The starting design was an antibody Fv set against glyoxalase from Thalassobacter, with its CDR-H3 loop lying on the target's strands.

Target: MTFIPGTILWTELMTSDPHAAAAYYNRTAGWTVEEVDMGTGPYHVARIGDTMVAGIMGMPEGMEDVEPYWLSYIGVQDVDATAAEAEAAGATIIQPPFEVQGVGRMTILKDPFGAQIAYMTPSG

Starting design: VH: EVQLQQSGPELVKPGASVKISCKASGYTSEYYSMHWVKQSHGKSLEWVGYTHVYNGKTGYNQKFKSKATLTLDNSSRTAYMELRSLTSEDSAVYYCVRLVTYIWAYGMEYWGQGTTLTVSS VL: DIKMTQSPSSMYASLGERVTITCKASQGIDNYLSWFQQKPGKSPKTLIYRTFQLLDGVPSRFSGSGSGQDYSLTISSLEYEDMGIYYCLQYDEKPLTFGAGTKLELK

Structure prediction before any mutation:
């Protein structure tokens, strides 16, 4: 996959009601939403025309009462190197780098300012 | 290498209680549950139960509901399993298992080194 | 409870051979299946989760396949370090349930 390093490649909403969220963003942003099976249970891909713009999914197990939130993915050439550099710069590792077959390699961090952010290296 | 550190082996008398600890190190995360697994001499594995890290929600295998109490100290990132009214049938190796609940890594498992419990007759 | 039927219970294989171990669930488990290896006296080491996903550090000779009720672990070319006992685990429904294990021995 070709991408511009440092750009946000993906964002996804964790919410208690993905179906209602899909309808809301259809009305407010024109998103058409398709439920897909990523081998992970229901994942909702939002589109404008042929362009995928965001994901929508349910809250992780055990977190059903947490406030809904967005998680953005910054594209980088080497997520392992980025995670190490980010940690040296004061970030906290939430989920160390791991591979998702067919998607890419990812990590989840809390930056030094308290914000949760992900990095990814897309698979080719 | 080991990301989960369990408390050391226990030799106890029948009727006693024991509390086994499992400390997670390296990062803070709301995206996992801590599970407990019993492995008996016949190599059989049995799931005891779990605790979600975020809210402390606990679930039990019915077989262990009267035997085990699972708790979590989130400030120390330490999960505990208390086993009570011990008998020789409780002698086993007990593992904590961190199961990631983040959707893209759901089911990624990390095992503790195990805690051997011997209940002397 | 979901019953996991693992086969074979033991097997002998030569270095370089292709090895396949299977697990059958008593109902569909939507790919929520992991494979782990345990060597004598050691704690388990997960190789694969969600049917297909290798953990970091697991050699590429390991692969998983399957869907629905039927799942397999394949070692494409057996190495000496692959000896041990292999288990499957389903985590679709609680209680989590395990296969009985497959002891893999060098021929």
């Amino acid at each position: 996959m070709t991408f511009i390093p440092g750009t946000i490649l993906w964002t996804e909403l964790m919410t208690s009601d993905p179906h209602a969220a899909a309808a809301y963003y259809n009305r407010t942003a024109g998103w058409t939403v398709e439920e897909v099976d990523m081998g992970t249970g229901p994942y909702h891909v939002a589109r404008i025309g042929d362009t995928m713009v965001a994901g929508i999914m349910g809250m992780p197990e055990g977190m059903e009462d947490v406030e809904p939130y967005w998680l953005s993915y910054i594209g980088v050439q080497d997520v392992d190197a980025t995670a190490a550099e980010a940690e040296a710069a004061g970030a906290t590792i939430i989920q160390p780098p791991f591979e998702v077959q067919g998607v890419g390699r990812m990590t989840i961090l809390k930056d030094p300012f308290g914000a949760q952010i992900a990095y990814m290296t897309p698979s080719g | 290498e080991v990301q989960l550190q369990q408390s050391g082996p226990e030799l106890v008398k029948p009727g006693a209680s024991v509390k086994i600890s499992c400390k997670a190190s390296g990062y803070t995360s709301e995206y996992y549950s801590m599970h407990w697994v019993k492995q008996s001499h016949g190599k059989s594995l049995e799931w005891v139960g779990y605790t979600h890290v975020y809210n402390g929600k606990t679930g039990y295998n019915q077989k262990f509901k009267s035997k085990a109490t699972l708790t979590l100290d989130n400030s120390s990132r330490t999960a505990y399993m208390e086993l009570r009214s011990l008998t020789s049938e409780d002698s086993a190796v007990y593992y904590c298992v961190r199961l990631v609940t983040y959707i893209w890594a759901y089911g990624m498992e990390y095992w503790g080194q195990g805690t051997t419990l011997t209940v002397s007759s | 409870d979901i019953k996991m039927t693992q086969s074979p219970s033991s097997m002998y294989a030569s270095l370089g051979e292709r090895v396949t171990i299977t697990c059958k669930a008593s109902q569909g488990i939507d790919n929520y299946l992991s494979w782990f290896q345990q060597k004598p006296g050691k704690s388990p080491k997960t190789l694969i989760y969600r049917t297909f996903q290798l953990l970091d550090g697991v050699p590429s000779r390991f692969s998983g396949s399957g869907s629905g009720q039927d799942y397999s672990l394949t070692i494409s070319s057996l190495e000496y370090e692959d000896m041990g006992i292999y288990y499957c685990l389903q985590y679709d429904e609680k209680p989590l349930t395990f296969g009985a294990g497959t002891k893999l021995e060098l021929k």

Numbering runs sequentially along each chain, and binder residues are marked heavy or light. Heavy Tyr102 and Trp104 hydrogen-bonded to target Glu12 and rested against target Phe98 and other nonpolar side chains. CDR-H1 covered target Ile94, while the light chain reached the target loops around Gly39, Glu61 and Gln101. All structures and binding effects here, however plausible, were computed and not measured.

The first trial, heavy S29L, was expected to reduce affinity. Serine had sat against target Ile94, and with leucine the complex could not be placed reliably. The larger side chain may not have fitted.

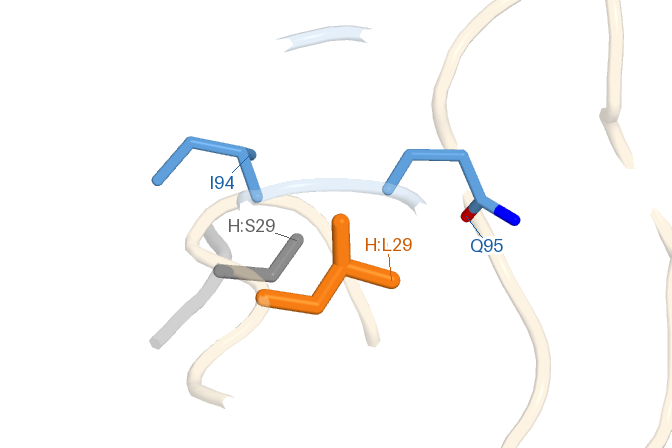
Heavy S29L beside target Ile94 and Gln95, with the old side chain gray, the new one orange and target residues blue. The close-ups each come from a single predicted structure, whose polar contacts are dashed; a bond that most other predictions lack is treated as absent in the text.

With heavy E30N, the modelled interaction got weaker. The glutamate had made no lasting contact with the target and the variant's placement was uncertain, so the contacts offered no explanation.

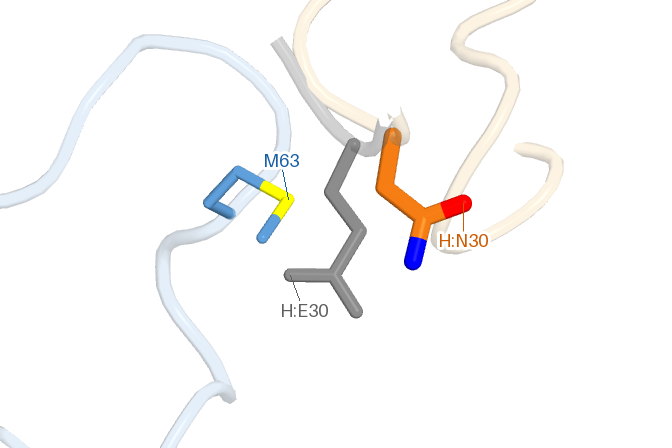
Heavy E30N with target Met63.

Heavy I103S was expected to enhance affinity, and this variant became the parent, the design on which further changes were made. Isoleucine had leaned on target Met57. Serine instead hydrogen-bonded to target Tyr73 and, through its backbone, to target Tyr69, suggesting that a small polar group suited this spot. The binder also shifted, giving up contacts with target Gly62, Met63 and Val66 while gaining others with Asp65, Tyr69 and Gln95.

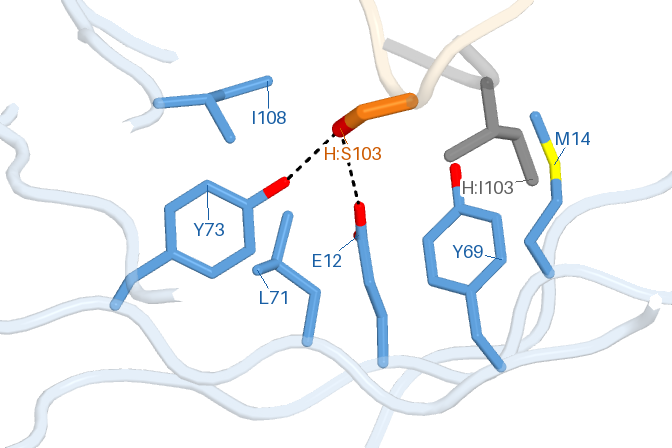
Heavy I103S among target Glu12, Tyr69 and Tyr73, with the old binder laid onto the new pose.

Heavy Y106F strengthened the modelled interaction and was carried forward. The ring kept its contacts with target Pro60 and Met63 and added Val66. Shedding the hydroxyl probably let it settle into this nonpolar patch.

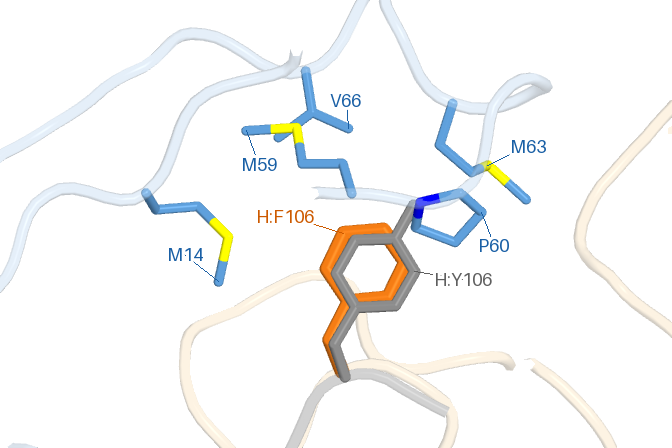
Heavy Y106F with target Pro60, Met63 and Val66.

Heavy V100Q left predicted affinity about the same, so the parent stayed. Valine had only grazed target Gln95, whereas glutamine hydrogen-bonded to it, as did heavy Tyr27. The gain may have been cancelled by light Gln53 losing its packing against target Val100 and Gln101.

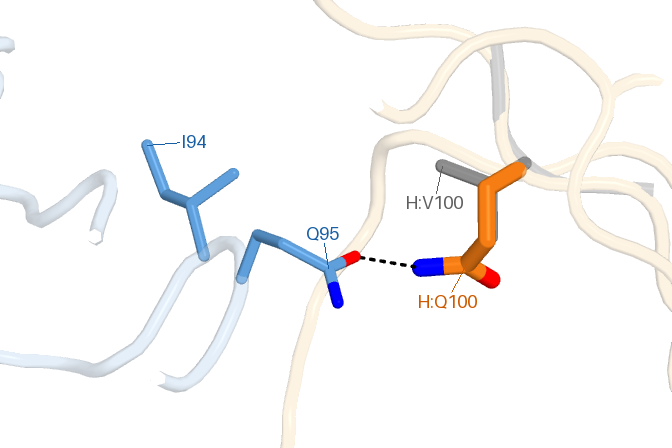
Heavy V100Q near target Ile94 and Gln95.

The light Y32E+F52I variant was expected to be a weaker binder and was dropped. Light Tyr32 had hydrogen-bonded to the backbone of target Gly58 and Met59 and lain against Met59 and Pro60; glutamate retained only the Pro60 contact. Light Ile52 kept target Gly39 and Thr40 and added Gln101. Losing the tyrosine seemed the likelier cost, although this trial did not separate the changes.

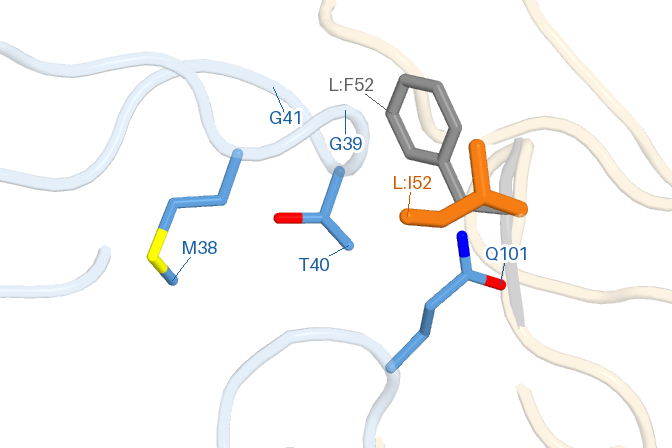
Light F52I with target Gly39, Thr40 and Gln101.

Light F52I+D92E was expected to enhance affinity and gave the new parent. Light Ile52 again reached target Gln101. Light Glu92 preserved the aspartate's hydrogen bonds to the backbone of target Glu61 and Gly62, though it brought its negative charge near that of Glu61. Elsewhere, heavy Trp104 picked up target Met38, and light Asn31 bonded to the backbone of target Gly39. Neither change was tried alone, so the credit belonged to the pair.

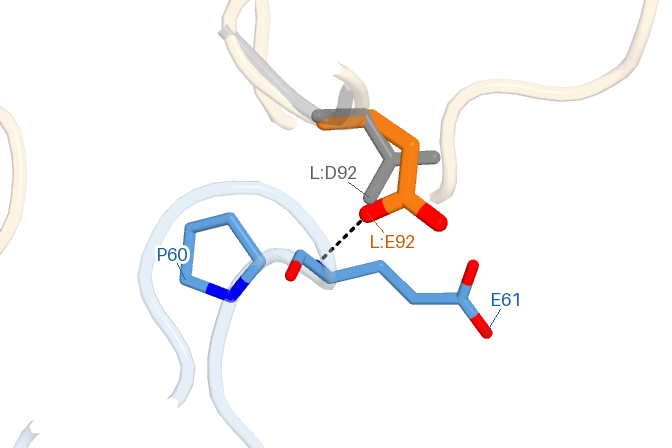
Light D92E beside target Pro60 and Glu61.

The modelled interaction got weaker with heavy S33Q + light Y32D. Heavy Gln33 merely brushed target Met63 and Asp65. Light Asp32 still touched target Pro60 but lacked the tyrosine's bond to the Gly58 backbone and its contact with Met59, plausibly loosening the hold on that loop.

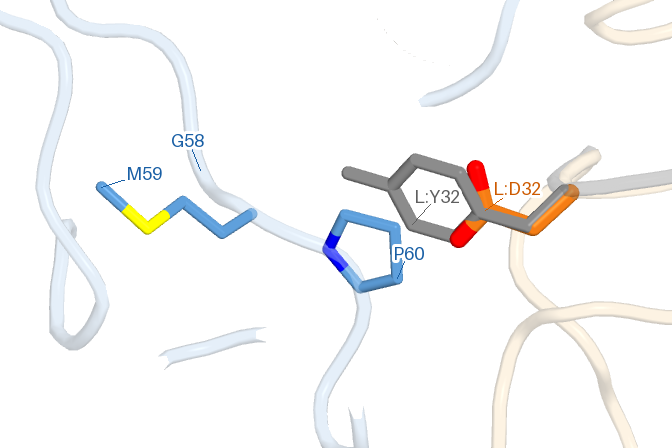
Light Y32D with target Gly58, Met59 and Pro60.

Light R50T made no appreciable difference to predicted affinity and was not kept. Threonine still lay against target Thr40, although the arginine's hydrogen bond to that residue's backbone disappeared, as did the contact from heavy Trp104 to Thr40. Those interactions apparently added little on balance.

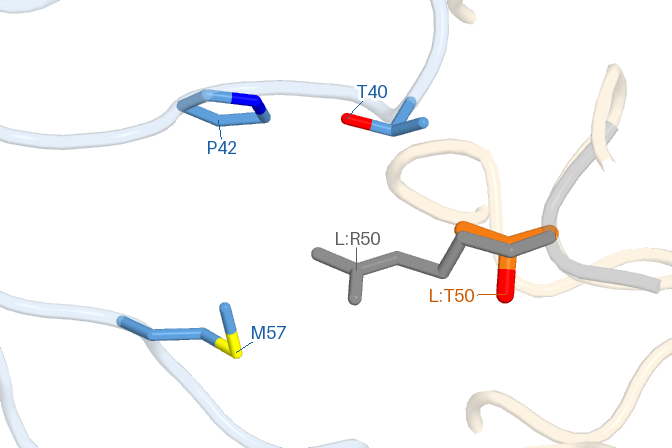
Light R50T near target Thr40, Pro42 and Met57.

On its own, light Y32D was expected to reduce affinity sharply. Aspartate held no steady contact where tyrosine had spanned target Gly58 to Pro60, and light Glu92 lost a bond to the backbone of target Glu61. A short, charged side chain was probably a poor substitute for a ring lying on proline. The milder loss alongside heavy S33Q hinted at some compensation there.

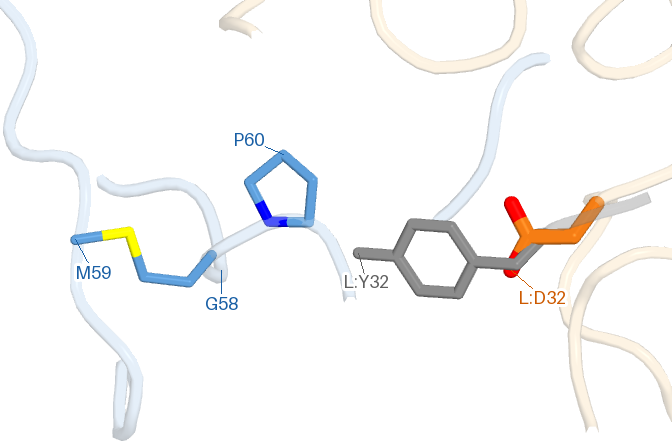
Light Y32D and the target stretch from Gly58 to Pro60.

Heavy A105W + light N31A gave what was expected to be a much weaker binder. Heavy Trp105 added target Ile108 to the alanine's contacts with Gln95 and Phe98, but heavy Trp104 came away from Phe98. Light Ala31 kept target Thr40 while losing Gly41 and the hydrogen bond to the Gly39 backbone. Crowding in CDR-H3, the missing bond or both could have been responsible.

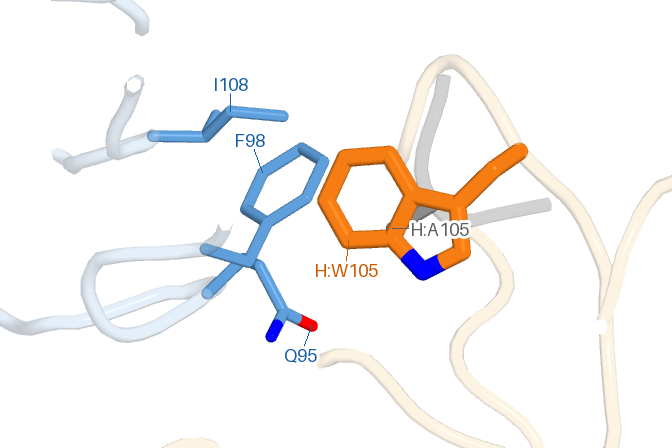
Heavy A105W among target Gln95, Phe98 and Ile108.

Light Y32E alone weakened the modelled interaction. Glutamate touched target Pro60 but replaced neither the tyrosine's bond to Gly58 nor its contact with Met59. Its extra length may explain why it cost less than aspartate alone.

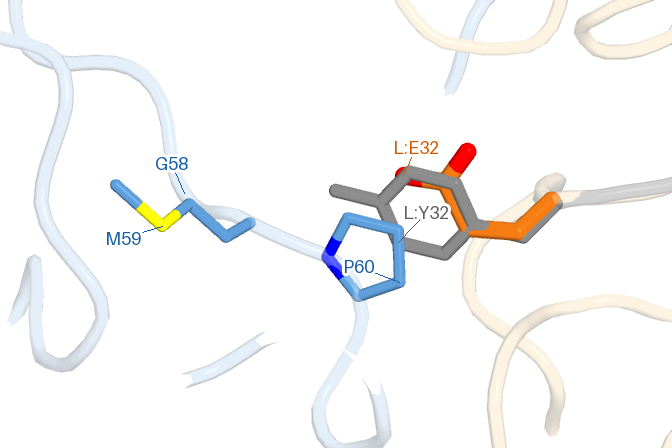
Light Y32E beside target Gly58, Met59 and Pro60.

Light I52T was expected to reduce affinity. Isoleucine had bridged target Gly39, Thr40 and Gln101, while threonine reached only Gly39. The position appeared to need more nonpolar bulk than threonine supplied.

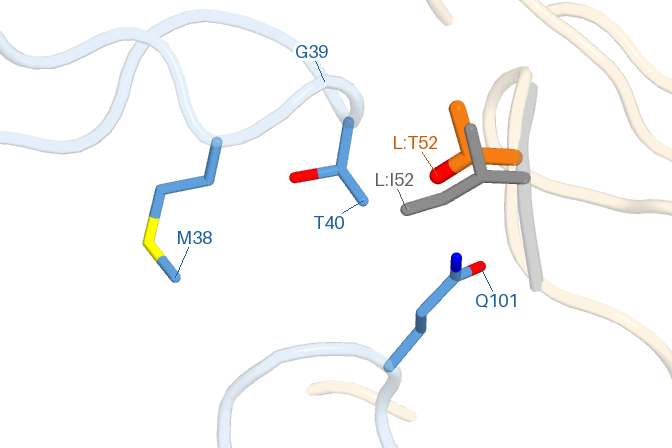
Light I52T with target Gly39, Thr40 and Gln101.

With light D30R+Q53K, the modelled interaction got far weaker. Light Arg30 stayed on target Pro42 and gained a bond to the Met59 backbone. Light Lys53 kept target Thr40 but lost the glutamine's contact with Val100 and its bond to the Gln101 backbone, and light Ile52 also parted from target Gln101. Releasing that edge may have outweighed the new bond, but neither change was isolated.

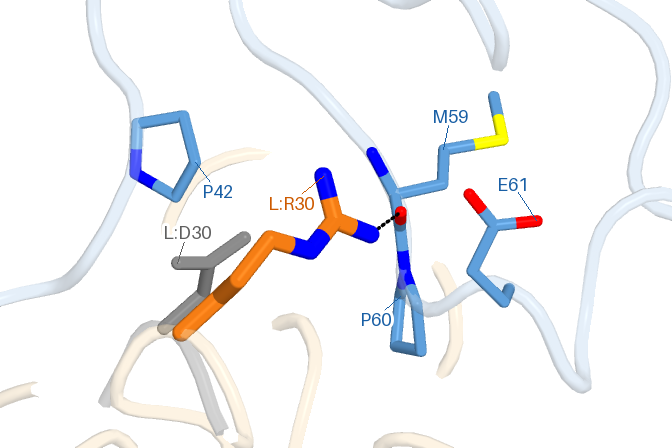
Light D30R near target Pro42, Met59 and Glu61.

The light T51R variant was expected to be a weaker binder than the parent. Threonine had scarcely met target Gly39, whereas arginine bonded to its backbone and formed a salt bridge with target Asp37. However, light Asn31 lost its own bond to Gly39, light Asp30 left target Pro42 and heavy Leu99 left target Met63. The arginine may have displaced more than it contributed.

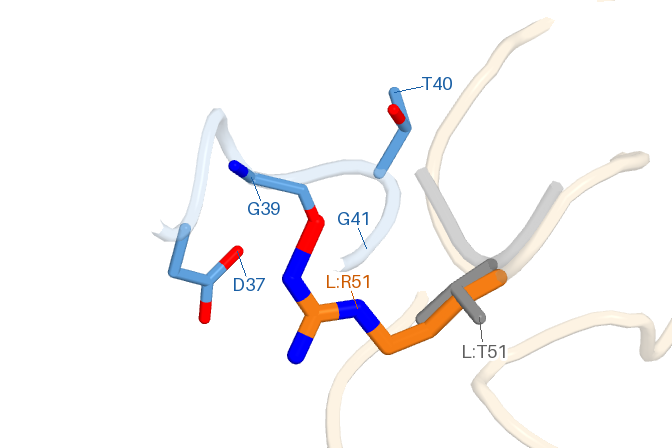
Light T51R with target Asp37 and Gly39.

The best design overall carried heavy I103S+Y106F and light F52I+D92E. It was expected to be a far stronger binder than the start, and its interface was modelled with confidence.

Final design: VH: EVQLQQSGPELVKPGASVKISCKASGYTSEYYSMHWVKQSHGKSLEWVGYTHVYNGKTGYNQKFKSKATLTLDNSSRTAYMELRSLTSEDSAVYYCVRLVTYSWAFGMEYWGQGTTLTVSS VL: DIKMTQSPSSMYASLGERVTITCKASQGIDNYLSWFQQKPGKSPKTLIYRTIQLLDGVPSRFSGSGSGQDYSLTISSLEYEDMGIYYCLQYEEKPLTFGAGTKLELK

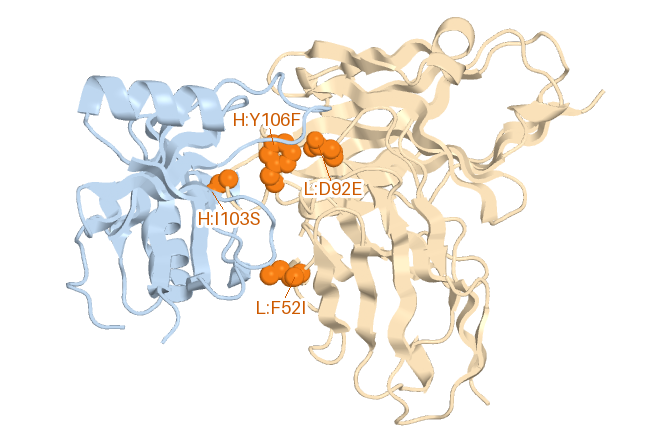
The whole final complex, with the target pale blue, the binder pale orange and side chains that differ from the start as orange spheres.

Against the target's strands, the predictions favored a CDR-H3 mixing large rings with small residues. Heavy Trp104 bonded to target Glu12 amid Met38, Tyr43, Met57, Phe98, Val100 and Met106, and heavy Tyr102 lay against target Tyr69, Ile108 and Gln116. Between them, heavy Ser103 offered a small hydroxyl to target Glu12 and Tyr73. Heavy Phe106 gave target Pro60, Met63 and Val66 a nonpolar ring.

On the target's loops, the predictions favored close packing and hydrogen bonds to the backbone: light Tyr32 along target Gly58 to Pro60, light Asn31 at target Gly39, and nonpolar light Ile52 with neutral light Gln53 between target Thr40 and Gln101. They went against acids in place of light Tyr32, threonine in place of light Ile52, and heavy S29L and E30N. Bulk at heavy Ala105 and positive charges at light Asp30 and Gln53 were suspect, though tried only in pairs. Added hydrogen bonds or salt bridges brought no assured predicted gain when existing contacts were given up for them.